# Swapping side chains on a nanobody against a DUF6922 protein

The starting design was a nanobody set against a DUF6922 domain-containing protein from Candidatus Sungbacteria. All structures and binding effects here are model predictions, and experiments might tell a different story. Residues are numbered sequentially along each chain, without an antibody numbering scheme.

Target: METSMRVASLPEFFRPILWSYDMRQIDIWRDKKTIIVQSLNYGDLEHWQWLVRTYGREEIKKLLAEIPITEFRPRVRRLIMLIFGIEVFSHASRSTH

Starting nanobody: QVQLQESGGGLVQAGGSLRLSCAAAGRTSSIEEFGWFRQAPGKEREFVGTMDWSSGSTYYADSVKGRFIISRDNAKNTVYLQMNSLKPEDTAVYYCAAKTPSSSGHRRSNYWGQGTQVTVSS

Predicted structure:
């Protein structure tokens, strides 16, 4: 079971948002953080729905609490917080302007 | 290490067609995949379509599916984007991209052309 799931699990509609990766070698569990960050930053409704179905809302919420806010584009930050019930993102190690 | 040059852009009426070319030079044997992207003024760069170089398998953004066709000439290390039924919203600078292996496992190195302007008038 585990071998087949790893090889075939990521749908083709991820190709645009994972261009900098070899999708054939991505593992949806090992590379969960990359897939979540790329999908929330650059994906559409299909990508976000897939994340929730695959990882579950609580797992995504836990992981988001560990990811610095600077990993996310400004335009998606408020939506991420609203949908996943997050009050605060992690901060970058240094704040500069 | 890989150089990409787009050509074929121009001005066209809505409903018309254009064919873009992307010629690759340098260490072209390492190219795994070609991609087409575009960027309209004031917008972010957007995926258009891609071709896996070894298999020829293609994948397209929904906004262009059925209208744009990627093809190739292996002997010339050239990929093409045939754009049919053009709409004003297709107006953008079109970029060719190539991805090659990198030392980082499943992460890839990216090379980009300088872009070619496509303008679709209504």
């Amino acid at each position: 079971m585990e071998t087949s799931m790893r090889v075939a699990s990521l749908p083709e509609f991820f190709r645009p948002i994972l261009w900098s990766y070899d999708m054939r070698q991505i593992d949806i569990w090992r590379d969960k953080k990359t897939i979540i960050v790329q999908s929330l930053n650059y994906g559409d409704l299909e990508h976000w729905q897939w994340l929730v179905r695959t990882y579950g809302r609580e797992e995504i919420k836990k992981l988001l609490a560990e990811i610095p806010i600077t990993e996310f584009r400004p335009r998606v930050r408020r939506l991420i917080m609203l949908i996943f019930g997050i009050e605060v993102f992690s901060h970058a190690s240094r704040s500069t302007h | 290490q890989v150089q990409l040059q787009e050509s074929g852009g121009g001005l066209v009426q809505a409903g018309g067609s254009l064919r873009l070319s992307c010629a690759a030079a340098g260490r072209t044997s390492s190219i795994e995949e070609f991609g087409w992207f575009r960027q309209a003024p004031g917008k972010e760069r957007e995926f258009v379509g891609t071709m896996d170089w070894s298999s020829g398998s293609t994948y397209y953004a929904d906004s262009v599916k059925g209208r744009f066709i990627i093809s190739r000439d292996n002997a010339k290390n050239t990929v093409y984007l045939q754009m049919n039924s053009l709409k004003p919203e297709d107006t953008a600078v079109y970029y060719c991209a190539a991805k090659t292996p990198s030392s980082s496992g499943h992460r890839r190195s990216n090379y980009w052309g300088q872009g070619t302007q496509v303008t679709v008038s209504s």

The nanobody sat over a target loop running from L18 to D22 and the helices beside it. Its E33, F37, A97 and K99 gathered around the target's W19, while H106 and R108 in CDR3 made backbone hydrogen bonds to the loop. Binder F47 and Y59 lay against target P16, and binder E33, D52 and E44 formed salt bridges with target arginines.

Each variant was built on the baseline, meaning the best design so far, and compared with it.

## E33T/G35N/A97K/R108G

This variant was predicted to weaken binding, and it had no reliable placement on the target. E33T removed the acid that paired with target R15, G35N and A97K put larger polar groups beside target W19, and R108G deleted a side chain lying along target Y21 and D22. Any of these could have contributed, and none was kept.

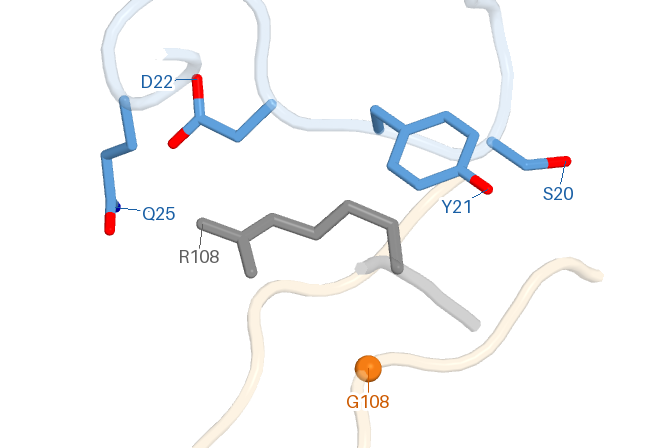
R108G near target S20, Y21 and D22, with the variant laid onto the earlier pose (old side chain gray, new one orange, target residues blue). Here and below, any dashes link polar atoms that lie close in one sampled model; the description keeps to bonds found in a majority of the models.

## G35L/T50S

Binding was predicted to weaken with G35L/T50S. In the baseline, both binder residues only grazed target W19, and T50 also brushed target R15. The swaps added bulk at 35 and removed a methyl group at 50, but the resulting pose was too uncertain to show which mattered. The starting design stayed the baseline.

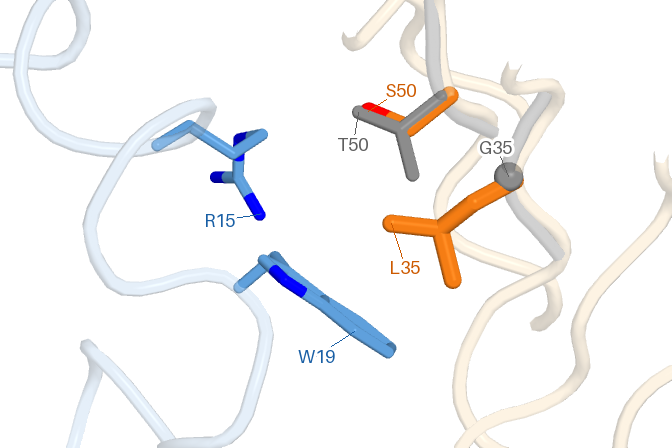
T50S and G35L beside target R15 and W19.

## A98V/K99W

The CDR3 pair A98V/K99W was predicted to weaken binding and was set aside. No dependable pose emerged. K99 had rested its long side chain against target W19 while hydrogen bonding to the loop's backbone, a double job that a rigid tryptophan probably could not copy. The valine at 98, where alanine had hardly reached W19, may also have played a part.

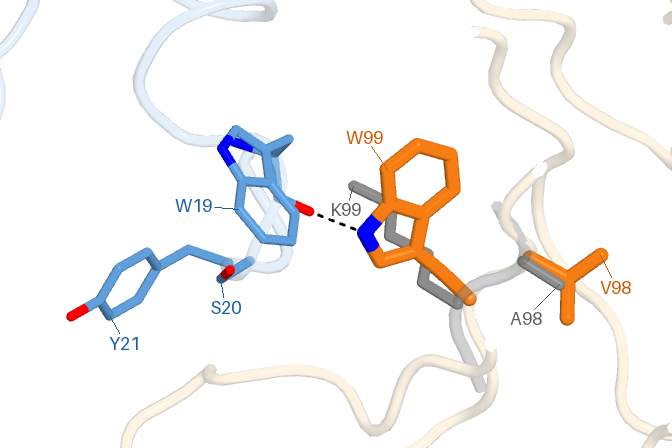
K99W and A98V near target W19, S20 and Y21.

## H106P/R108K

Together, H106P and R108K were predicted to strengthen binding, and they became the baseline. H106 had leaned on target Q25. Proline reached target Y21 and I26 as well, while keeping the backbone hydrogen bond to D22. Its compact nonpolar ring plausibly suited that patch and may have stiffened CDR3.

K108 kept the backbone bond to target S20 and the salt bridge to D22, but no longer lay against Y21. Elsewhere, binder E33 and T50 gained hydrogen bonds to target W19 as N110 lost one. Neither swap can take the credit alone.

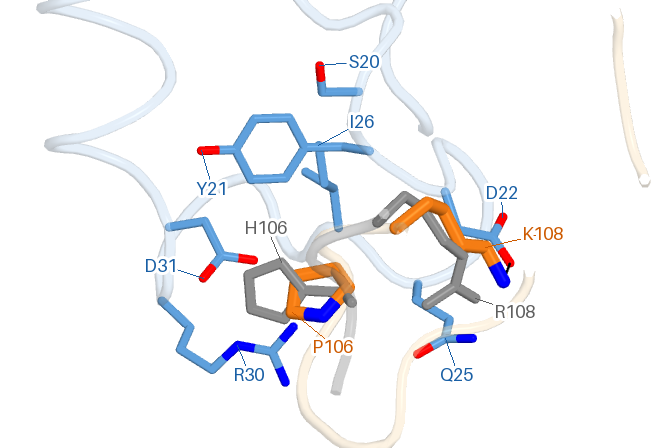
H106P and R108K among target S20, Y21, D22, Q25 and I26.

## G35L/K108V

G35L/K108V was predicted to strengthen binding greatly, and both swaps were carried forward. Leucine at 35, in CDR1, gave target W19 a hydrophobic neighbor where glycine had offered almost nothing. Valine at 108 gave up the salt bridge, yet nestled against target S20, Y21 and D22 with the backbone bond intact. A close fit there apparently mattered more than charge.

Binder S57 also gained a hydrogen bond to target R15, while E33 and T50 lost theirs to W19. G35L had fared worse alongside T50S on the starting design, so its effect seemed to depend on the surrounding residues.

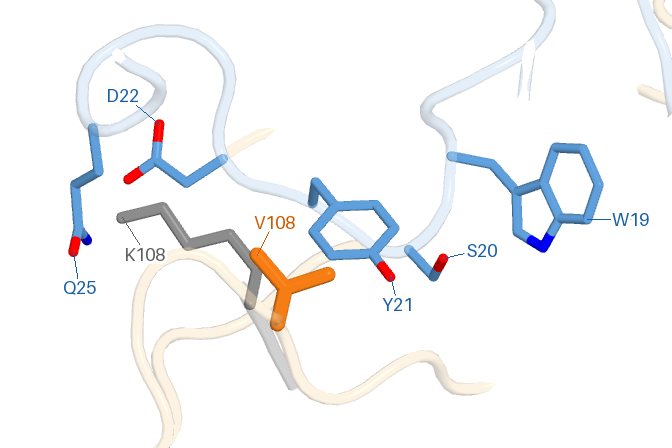
K108V with target W19, S20, Y21 and D22.

## V108I/N110Y

A large predicted loss of binding followed V108I/N110Y, and the baseline stood. The variant could not be placed with confidence. N110 had sat against target W19 and hydrogen bonded to its backbone, an arrangement that a bulky tyrosine might disrupt. Isoleucine added only one carbon at 108, and its share of the loss was unknown.

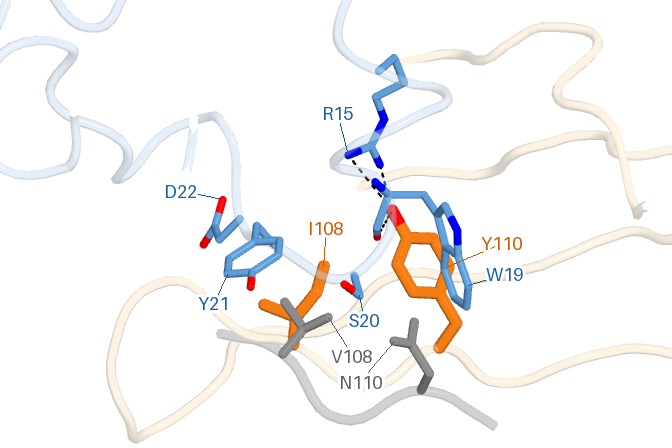
V108I and N110Y near target W19, S20, Y21 and D22.

## L35F/S57L

L35F/S57L was predicted to weaken binding sharply, left the pose unresolved and was dropped. Phenylalanine may have been too large for the space that leucine filled beside target W19. In CDR2, leucine at 57 also lacked the hydroxyl that serine could offer target R15.

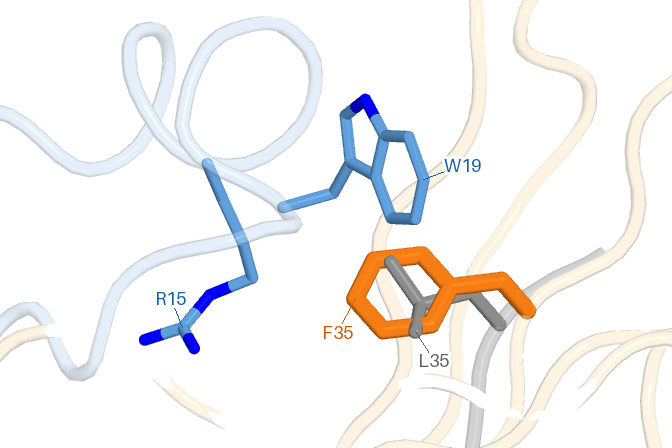
L35F beside target R15 and W19.

## E32I/T100V/S103Y/S109T

These swaps were predicted to strengthen binding and formed the new baseline. Binder E32 had made a salt bridge with target R24, but it also sat near the like charge of target D22. Isoleucine shed both interactions and rested against D22 instead.

Relief of that repulsion is a reasonable explanation, though E32I was not tested alone. Binder positions 100, 103 and 109 made no lasting contact with the target before or after, so the contacts cannot say what they contributed.

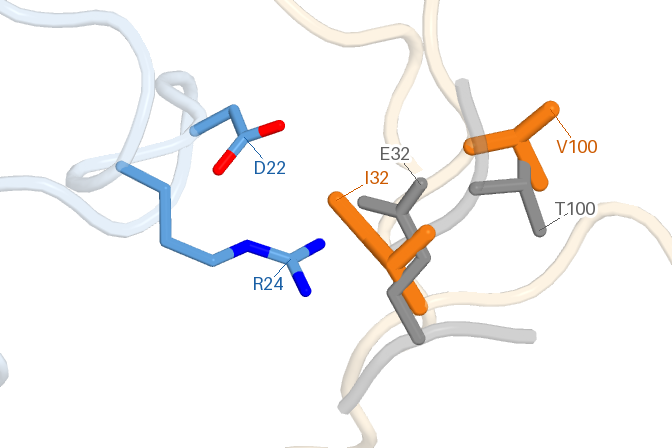
E32I and T100V with target D22 and R24.

## I32P/S57L

Predicted binding weakened with I32P/S57L, which was not kept. Proline at 32 lost touch with target D22, and leucine at 57 lost serine's hydrogen bonds to target R15. Neither found a stable new partner, which probably accounts for the decline.

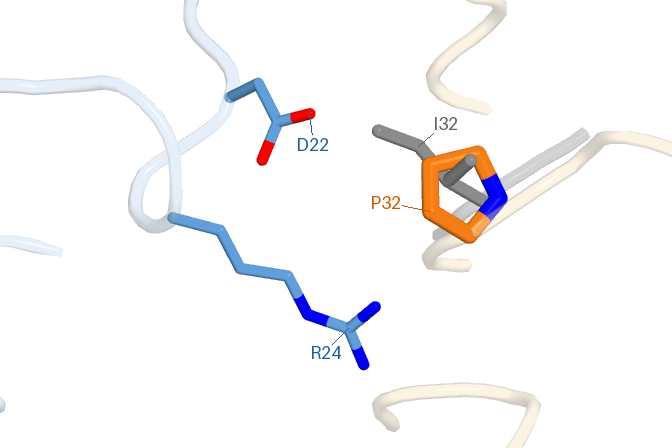
I32P near target D22 and R24.

## S57D/Y59V/G105R/P106A

The prediction for this set was much weaker binding, so the baseline held. Y59 had spread across target E12, F13, R15 and P16, whereas the smaller valine only skimmed E12 and R15. Aspartate at 57 made no steady connection to R15, despite its complementary charge.

In CDR3, A106 kept the backbone bond to target D22 but lost Y21. R105 brought a positive charge close to target R30, and binder K99 now sat near target R15. Lost packing and added repulsion may both have counted.

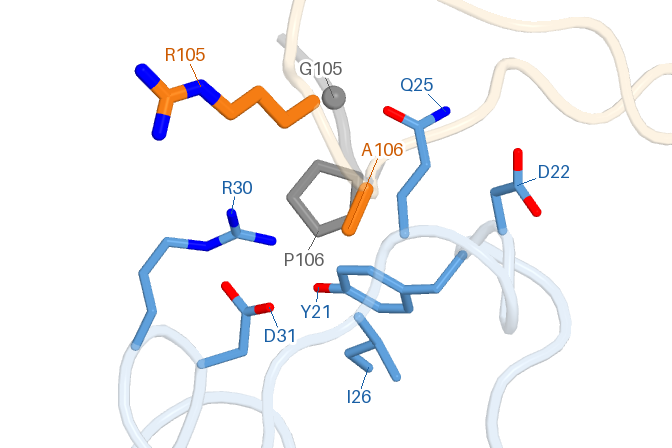
P106A and G105R near target Y21, D22, Q25, I26 and R30.

## P106R/V108R

P106R/V108R was predicted to weaken binding substantially, with no trustworthy pose, and was discarded. Arginines might seem natural partners for target D22, and the starting design had carried one at 108. Here, though, long flexible chains replaced compact residues fitted against target Y21, and that fit was probably worth more than the added charge.

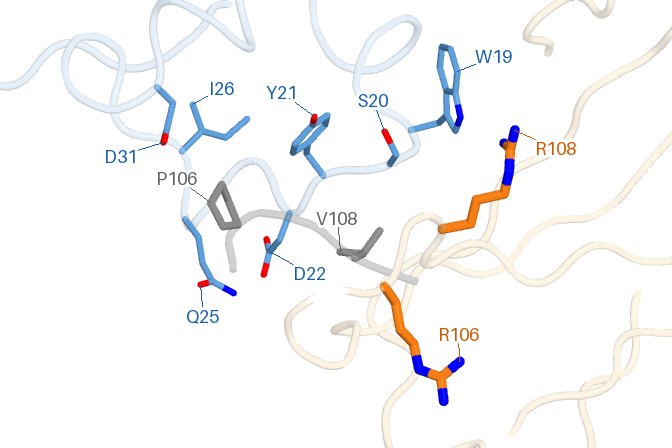
P106R and V108R near target Y21, D22 and Q25, with the variant laid onto the earlier pose.

## T50Q/D52E/S57E/T58Q

This reworking of CDR2 was predicted to weaken binding markedly and was not adopted. E52 formed a salt bridge with target R24, and E57 formed one with target R15. Q50 stayed against R15, while Q58 lost threonine's faint contact with it.

However, E57 replaced serine's hydrogen bonds and placed a negative charge near target E12. That may have offset the new salt bridges, although the contacts do not fully explain so large a drop.

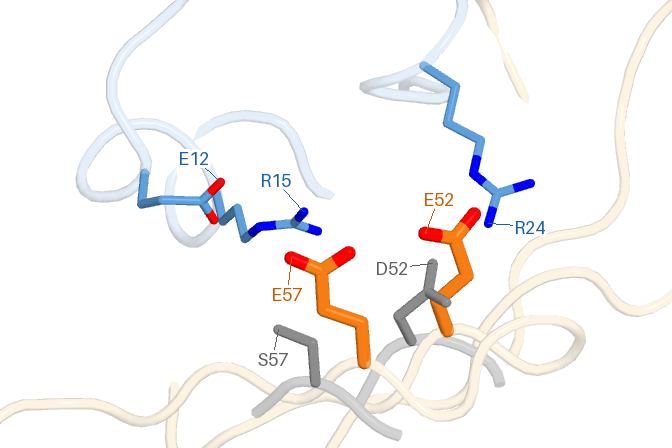
S57E and D52E with target E12, R15 and R24.

## G105S/V108F

With G105S/V108F, predicted binding fell steeply and the pose became uncertain, leaving the baseline unchanged. A phenyl ring may have crowded the target's S20 to D22 stretch, where valine had fitted. G105 had scarcely met target Q25, but replacing a glycine can also restrict how a loop bends.

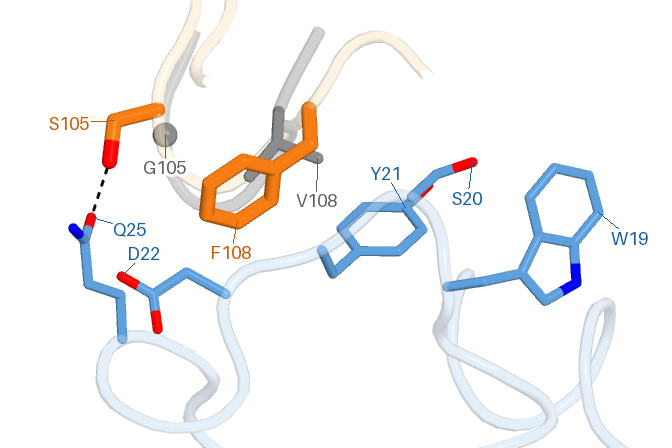
V108F and G105S near target S20, Y21, D22 and Q25.

## S54T/N110Y

S54T/N110Y was predicted to weaken binding severely and was also left behind. No convincing pose was found. S54T was a modest change at a CDR2 position that only brushed target R24. N110Y had now accompanied a large loss with two different partners, making tyrosine beside target W19 the likelier cause.

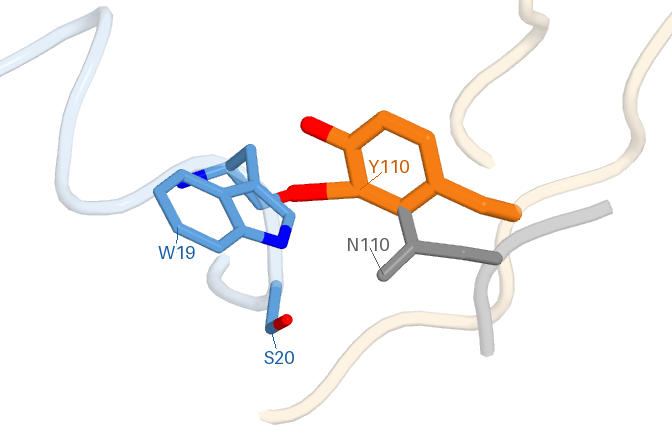
N110Y beside target W19 and S20.

## D52V/Y59L/R107G/N110L

Far weaker binding was predicted for these swaps, and none was retained. L59 held only target P16 out of the helical patch that tyrosine had covered, and G107 gave up most of arginine's contact with target Y21. L110 still touched target W19 but could not make asparagine's hydrogen bond. V52 remained marginal.

Binder L35 also slipped off W19, and S57 lost its bonds to target R15, suggesting that the interface had loosened broadly.

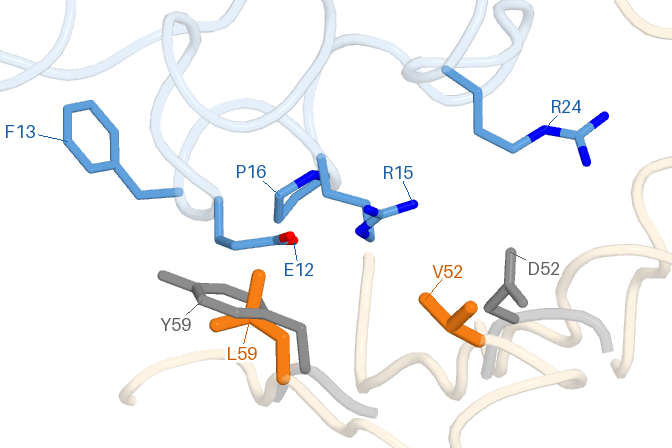
Y59L and D52V near target E12, F13, R15, P16 and R24.

## G105L/V108S

G105L/V108S was predicted to weaken binding considerably, so the baseline stayed. L105 gained contact with target Q25, and S108 added hydrogen bonds to the backbone of target S20 and Y21. Yet serine no longer fitted closely against S20 or D22, and binder K99 lost its bond to target L18. The new polar contacts may have been a poor exchange for valine's packing, or losing the glycine may have strained CDR3.

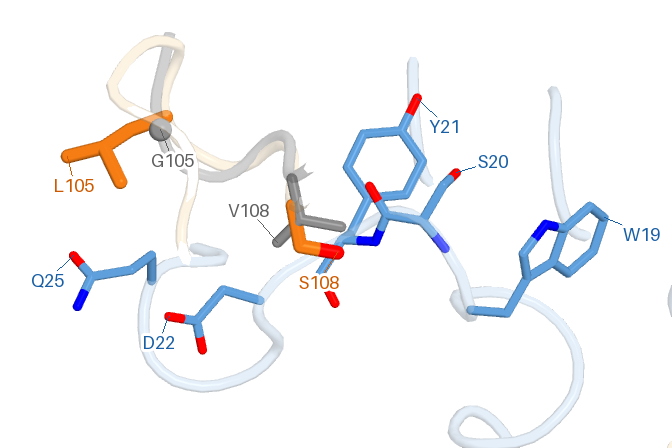
V108S and G105L with target S20, Y21, D22 and Q25.

## I32K/P106H

I32K/P106H was predicted to weaken binding by a wide margin and was not carried forward. Its placement was unreliable, so there was no evidence that lysine paired with target D22. Histidine at 106 restored the starting residue, which had lacked proline's contacts with target Y21 and I26. Either change could have been costly.

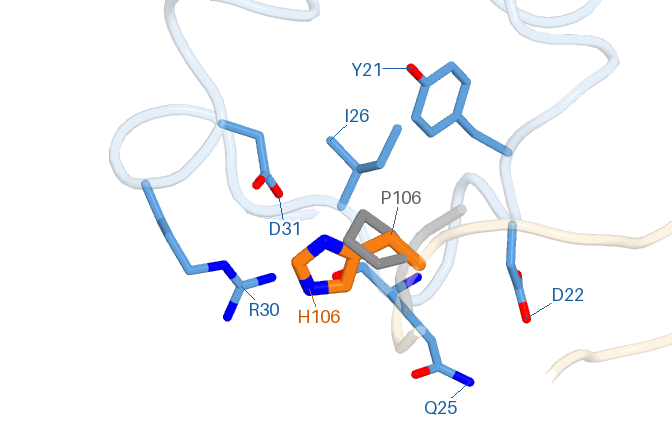
P106H near target Y21, D22, Q25 and I26.

## The best design

The best design was the baseline established by E32I/T100V/S103Y/S109T. Relative to the start, it carried E32I/G35L/T100V/S103Y/H106P/R108V/S109T. It was predicted to bind far more strongly, with a confidently modelled interface.

Final nanobody: QVQLQESGGGLVQAGGSLRLSCAAAGRTSSIIEFLWFRQAPGKEREFVGTMDWSSGSTYYADSVKGRFIISRDNAKNTVYLQMNSLKPEDTAVYYCAAKVPSYSGPRVTNYWGQGTQVTVSS

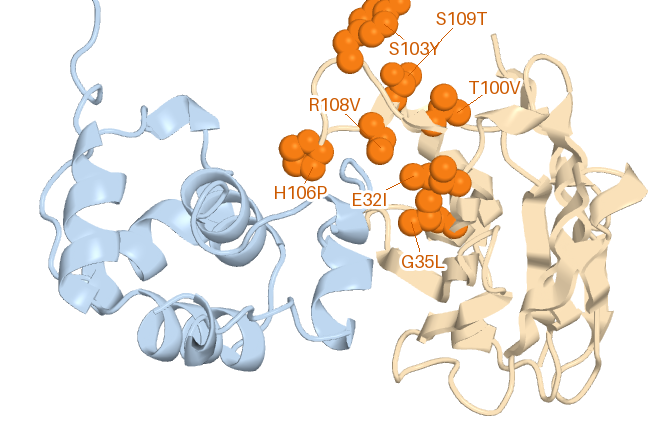
The final complex, with the target pale blue, the binder pale orange and side chains that differ from the start as orange spheres.

## What this target wants from a binder

The predictions favored a close fit around the target's W19 to D22 loop. W19 was surrounded by binder L35, F37, K99 and N110, with the lysine and asparagine also hydrogen bonding to the loop's backbone. Along target Y21 and D22, the favored residues were compact and nonpolar: proline at 106 and valine at 108, each keeping a backbone hydrogen bond. Binder R107 also lay against Y21, and an uncharged isoleucine at 32 met D22.

On the neighboring helix, the predictions favored a broad aromatic at binder 59, F47 against target P16, and a small hydrogen-bonding serine at 57 facing target R15. Binder E33 kept its salt bridge to R15, and E44, which was never varied, paired with target R73 and R75.

They disfavored variants with new aromatic bulk at binder 35, 99, 108 or 110, smaller side chains at 59, or replacements for S57 and G105. Like charges near target E12, D22 or R30 looked best avoided, and extra salt bridges did not ensure a predicted gain. Because every variant combined swaps, these preferences remain inferences about individual positions.